Biochemist: The target is a NUDIX domain-containing protein from Bullifex.

Target sequence: MKALYKYITEGYSGAGIIITYKDEVLFQLRKHPLSWAFIGGGYDKAKDNSFLDTAIRELYEESGIKINKEEIDKNPIHSLGFGKYKWILFHISLTNRPTINGDKEYSDEYIKYKWVKINNYRQELNNREKKHYPLYFFVSYQMKELKRRITFS

Starting minibinder: MTEEEYRLLARDFGFVGNISEKEIDEMLKEMEKIMKENGFPKGIEDLNPSDFILLLMFVMHLRSQ

In silico complex, binder last:
Amino acid sequence: MKALYKYITEGYSGAGIIITYKDEVLFQLRKHPLSWAFIGGGYDKAKDNSFLDTAIRELYEESGIKINKEEIDKNPIHSLGFGKYKWILFHISLTNRPTINGDKEYSDEYIKYKWVKINNYRQELNNREKKHYPLYFFVSYQMKELKRRITFS
Amino acid sequence: MTEEEYRLLARDFGFVGNISEKEIDEMLKEMEKIMKENGFPKGIEDLNPSDFILLLMFVMHLRSQ
């Protein structure tokens, strides 16, 4: 049990970010688990001074997209937490469609990126895909919260 | 990691949070339900520990709303 507890506590706090452009949202097809999700990763105390820094760093590392802290809505879409563990999701609405510089086929973290309509993402994500990939656990909740923010902002 | 190992781990977190064994069982069932609803072909036993903790945190969040 101690070994299992230690392994679990190496699971960590982190942050992600939803990228939108007009009525579209950017998804990432992640490898492990194989599923549609948003860009994100673990807090790295050597590099990050905040969870916002985590989101910006992970975005750049995985996609090549650079954004400044000033461009991001500092109020997250949601914050999950229990004890010392936190997972925070941010959102940015871009004025221009970004160039994605990662080679999606060879990344250890993901397979590809896809722009889909916010209001039709469930149908569009697996359209023209080789198989029907699942959604990561909180994607439906995250999209609900995104739509709430966009509708009332 | 086996289902029993996941149950024991969830109970350890539940103990810290003052959550009953019945509530832990309910949360584990909800975690399985969420995985099935999102199209995952297997159960919580196939999750790595980080994904298990994230899914557990999500279920706890939903229950606290």

Structural biologist: All structures and changes in binding here are predictions, not measurements.

Biochemist: Step 1 combines F40Y and F58R. The binder's loop residue F40 lies against target P33, S35 and P134 through F137, while F58, in helix 3, meets target L80, F138 and Y141. What happens?

Structural biologist: Predicted binding is much weaker, with no reliable placement of the binder. Putting a charge among hydrophobic residues could be costly, but either change may contribute.

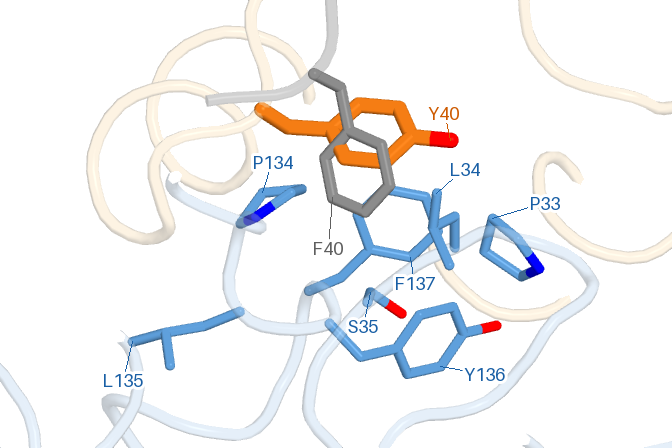
F40Y near target P33 and P134 through F137; close-ups show old side chains gray, new ones orange and target residues blue. The close-ups each come from a single predicted structure, whose polar contacts are dashed; the description keeps to bonds found in a majority of the models.

Biochemist: Step 2 is D51F. This helix 3 aspartate hydrogen-bonds to target Y136 and touches F137.

Structural biologist: The change is predicted to destabilize the complex, and the pose is uncertain. Phenylalanine cannot make that hydrogen bond and may be too bulky.

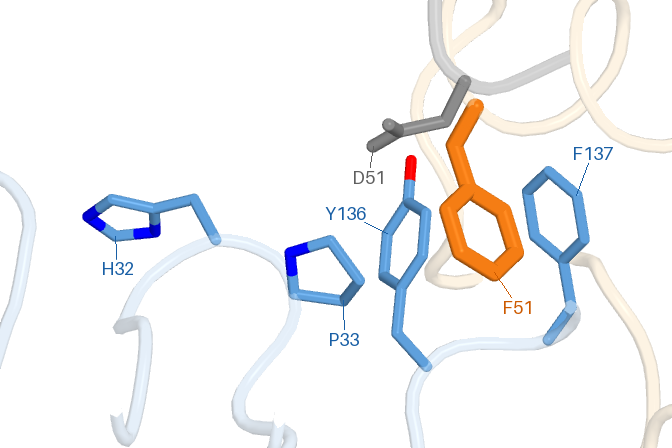
D51F with target P33, Y136 and F137.

Biochemist: Step 3 pairs D51Y with N38F. In helix 2, N38 rests on target L135, and their backbones share a hydrogen bond.

Structural biologist: Predicted binding is weaker, again without a trustworthy pose. A ring at binder position 51 may be the problem, as before, but N38F could matter too.

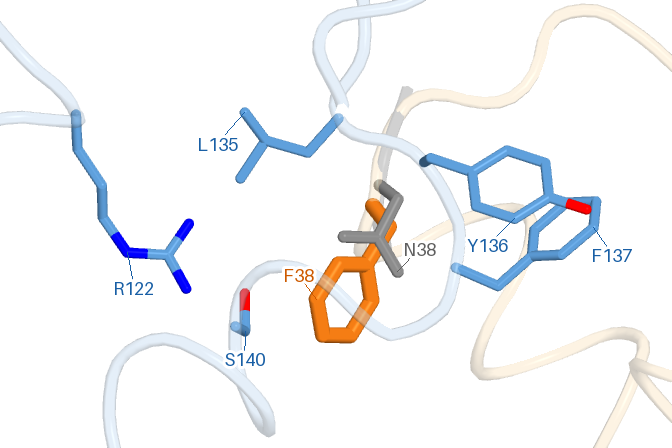
N38F laid onto the parent's pose, near target L135 and F137.

Biochemist: Step 4 is N48R, in the loop before helix 3, where the asparagine has no consistent target contact.

Structural biologist: Predicted binding is much stronger, and this becomes the parent. R48 lies against target H32, hydrogen-bonds to its backbone and forms a salt bridge with E109. Arginine's reach probably supplies an anchor that outweighs repulsion from nearby target R30.

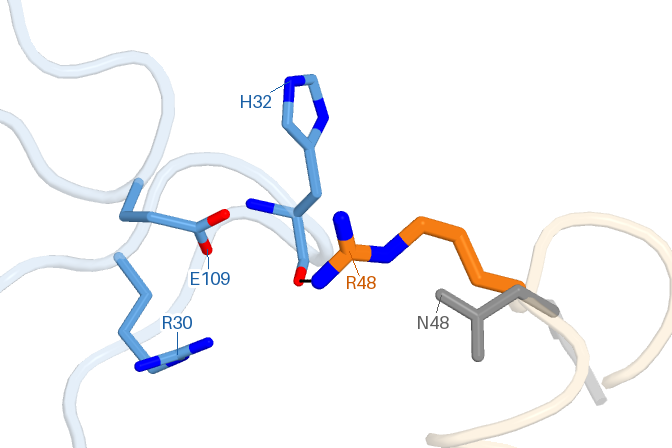
N48R with target R30, H32 and E109.

Biochemist: Step 5 is H61F, late in helix 3. The histidine touches target L80 and Y141 and hydrogen-bonds to the latter.

Structural biologist: It is predicted to stabilize the complex and is carried forward. F61 gives up the hydrogen bond, keeps both neighbors and adds target H78, suggesting that nonpolar packing matters more here. The binder's R48 salt bridge is absent from this model, so it may not be a fixed feature.

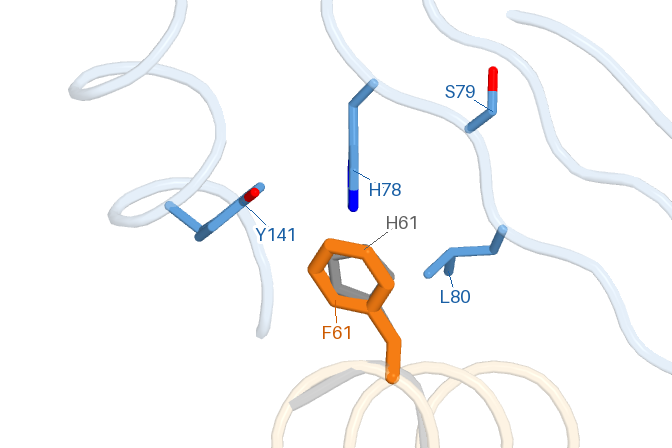
H61F with target H78, L80 and Y141.

Biochemist: Step 6 combines F40Y with L55E. F40 sits by target P33, S35 and P134 through Y136, and L55, in helix 3, leans on target F137.

Structural biologist: The pair weakens predicted binding. Y40 gains hydrogen bonds to the backbone of target L135 and F137 but leaves S35, while E55 still touches F137. A carboxylate probably suits that ring poorly, though the two effects cannot be separated.

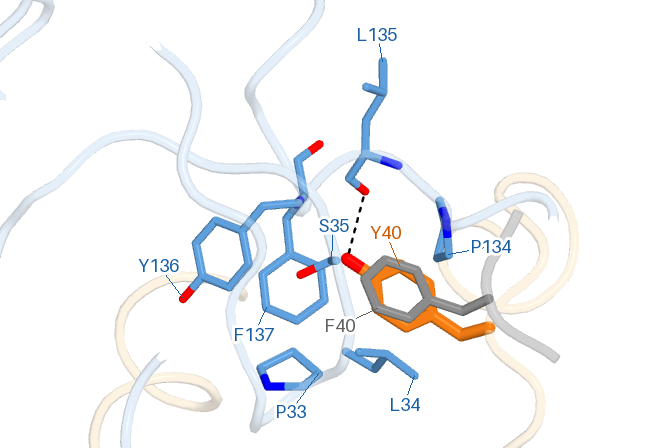
F40Y with target P33, S35, L135 and F137.

Biochemist: Step 7 brings N38Q and M60Q. N38 has its packing and backbone bond with target L135, and M60, in helix 3, touches target F82.

Structural biologist: Predicted binding is stronger, and both glutamines join the parent. Q38 hydrogen-bonds to the target's L135 backbone, and Q60 stays against F82. Such similar contacts do not explain the gain, and neither change can take the credit alone.

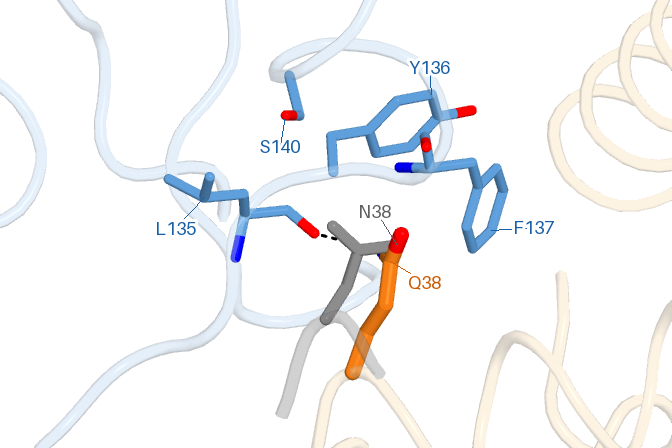
N38Q with target L135, Y136 and F137.

Biochemist: Step 8 makes L9A and V16I in helix 1. L9 touches target L4, and V16 touches target F82, K84 and Y85.

Structural biologist: Together they are predicted to destabilize the complex greatly. A9 still reaches target L4, but I16 trades target F82 and Y85 for I8, and the binder's I19 also leaves F82. Poorer coverage of those rings is one plausible cause, and the smaller alanine is another.

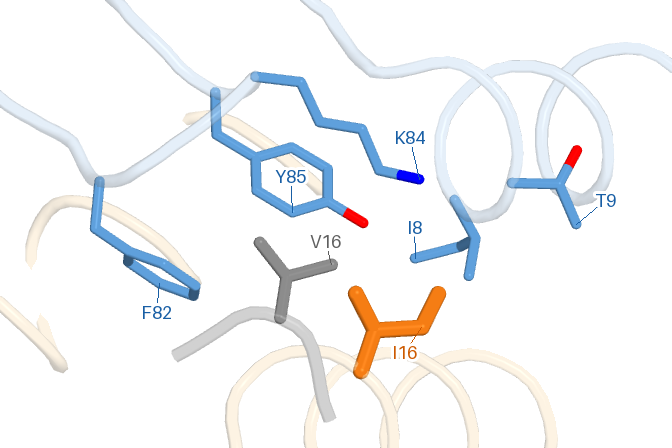
V16I with target I8, F82, K84 and Y85.

Biochemist: Step 9 is L47A with D51N. The loop residue L47 covers target P33 and F137, while D51 touches target P33 and hydrogen-bonds to Y136.

Structural biologist: Predicted binding is far weaker, and no dependable pose emerges. Alanine removes hydrophobic surface and asparagine removes a charge that may strengthen the hydrogen bond, so either could be responsible.

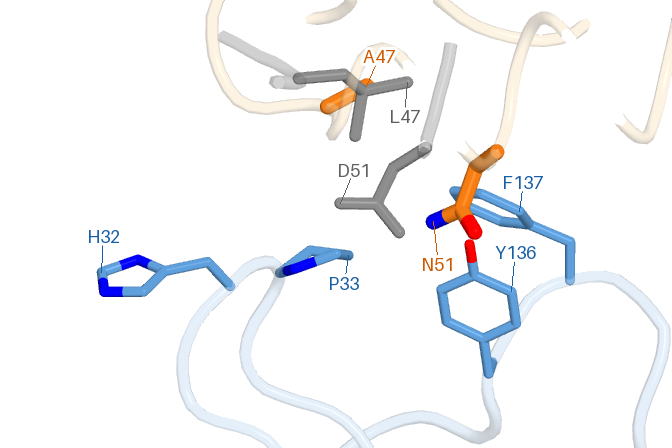
D51N and L47A laid onto the parent's pose, near target P33, Y136 and F137.

Biochemist: Step 10 is F40Y alone. In this parent, F40 contacts target P33, S35, P134 and F137.

Structural biologist: The added hydroxyl is predicted to destabilize the complex. Y40 keeps target P33 and P134 but loses S35 and F137, suggesting that the site accommodates a polar tip poorly.

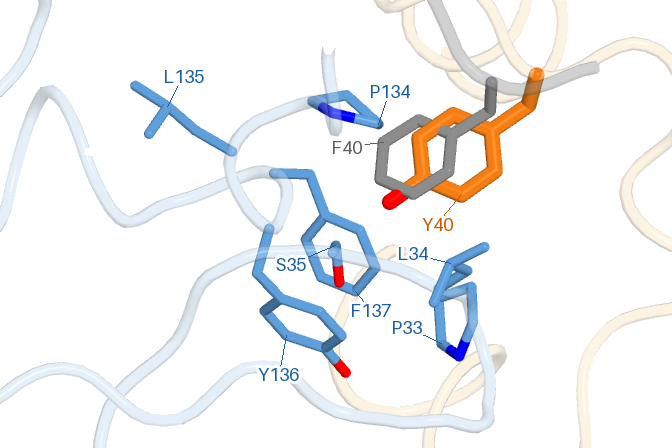
F40Y with target P33, S35, P134 and F137.

Biochemist: Step 11 replaces that same phenylalanine with histidine, F40H.

Structural biologist: Predicted binding is weaker here too. H40 packs only against target P134, and a new hydrogen bond to the L135 backbone apparently cannot compensate. Both replacements point to a preference for a nonpolar ring.

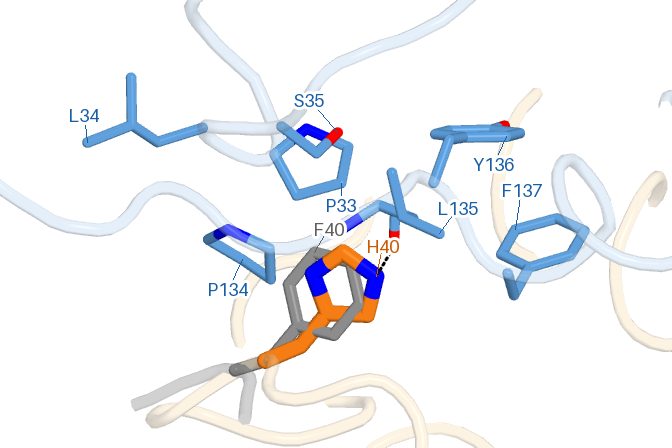
F40H with target P33, P134 and L135.

Biochemist: Step 12 is L8I in helix 1, where the binder's leucine touches the target's I8.

Structural biologist: Predicted binding is essentially unchanged, and the parent stays. The new isoleucine meets target M1 instead, perhaps exchanging one peripheral hydrophobic contact for a similar one.

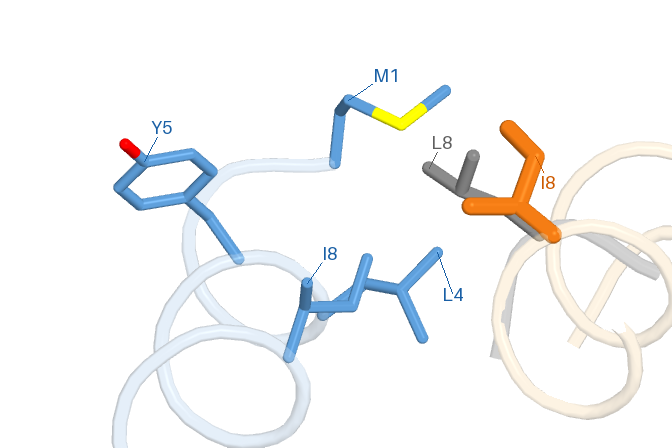
L8I with target M1, L4 and I8.

Biochemist: Step 13 is M57Y. This helix 3 methionine lies among target L80, G81, Y85 and K86.

Structural biologist: Much weaker binding is predicted. Y57 keeps target L80 and G81 and reaches W87, but loses Y85 and K86. The binder's F58 and F61 also leave target H78, so the rigid ring may displace the helix where flexible methionine fits.

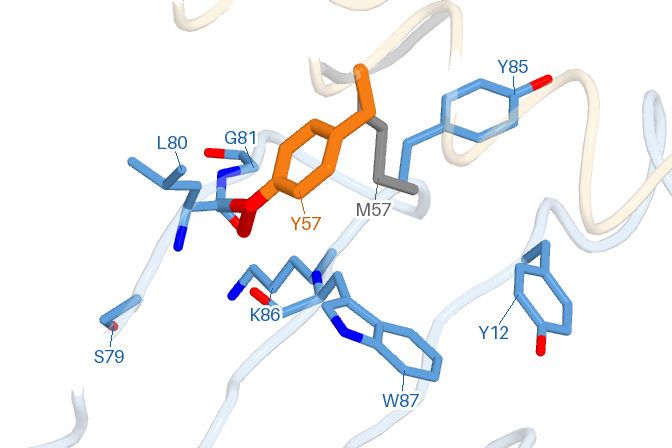
M57Y with target L80, G81, Y85, K86 and W87.

Biochemist: Step 14 is F61T, replacing the helix 3 ring that spans target H78, L80 and Y141.

Structural biologist: This is predicted to destabilize the complex. T61 touches only target L80 and is probably too short to cover the patch. Like histidine, it is also more polar than phenylalanine.

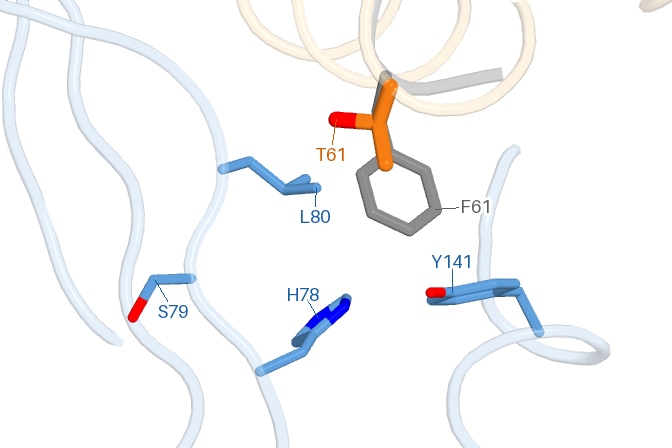
F61T with target H78, L80 and Y141.

Biochemist: Step 15 is F13Y in helix 1, where F13 rests against target F82 and Y85.

Structural biologist: Predicted binding is weaker. Y13 keeps both partners, so its own contacts offer no explanation. The binder's I19 and M57 lose target F82 and G81 respectively, which may mean the hydroxyl disturbs nearby packing.

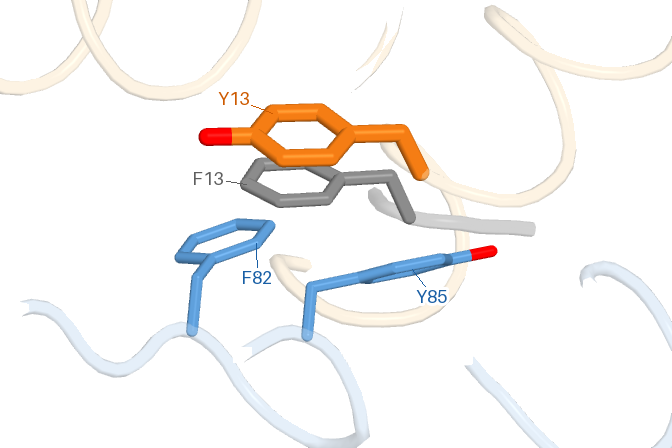
F13Y with target F82 and Y85.

Biochemist: Step 16 is L9F, at the helix 1 leucine beside target L4.

Structural biologist: It is predicted to destabilize the complex, even though F9 adds target Y7 and I8. The binder's V16 loses target Y85 and M57 loses G81, so the larger side chain may gain its contacts at their expense.

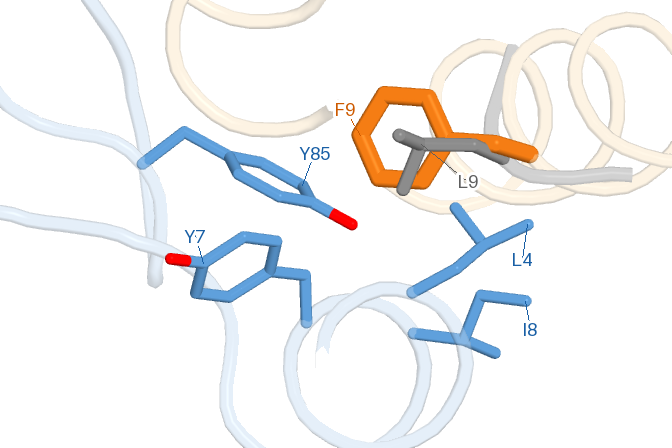
L9F with target L4, Y7 and I8.

Biochemist: Which design comes out best overall?

Structural biologist: The one from step 7, carrying N38Q, N48R, M60Q and H61F. Its modelled interface is confident, and predicted binding is much stronger than at the start.

Final sequence: MTEEEYRLLARDFGFVGNISEKEIDEMLKEMEKIMKEQGFPKGIEDLRPSDFILLLMFVQFLRSQ

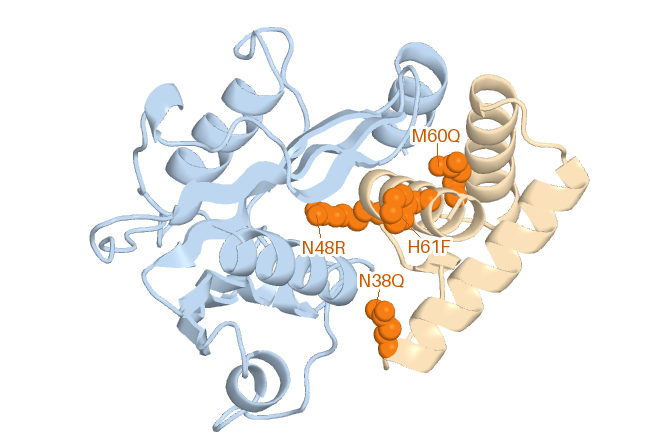
The final complex, with the target pale blue, the binder pale orange and side chains that differ from the start as orange spheres.

Biochemist: What does this target want from a binder?

Structural biologist: The predictions favor a closely fitted hydrophobic surface with well-placed polar anchors. On the binder, those anchors are arginine at 48, reaching target H32 and E109, and aspartate at 51, bonding to target Y136. Phenylalanine is favored at 40, against target P33, P134 and F137, and at 61, across target H78, L80 and Y141. Flexible methionine suits 57, beside target G81, while F13 and L9 do better than the larger residues tried.

The binder's V16, L47, L55 and F58 also cover hydrophobic target residues, but they were changed only in pairs, so their individual importance is less certain. The same caution applies to the glutamines at 38 and 60. Binder position 8 tolerates leucine or isoleucine.

The predictions argue against polar rings at binder positions 13 and 40, bulky rings at 9, 51 and 57, and a short polar side chain at 61. An extra contact or hydrogen bond seems a poor trade when it disturbs the surrounding packing.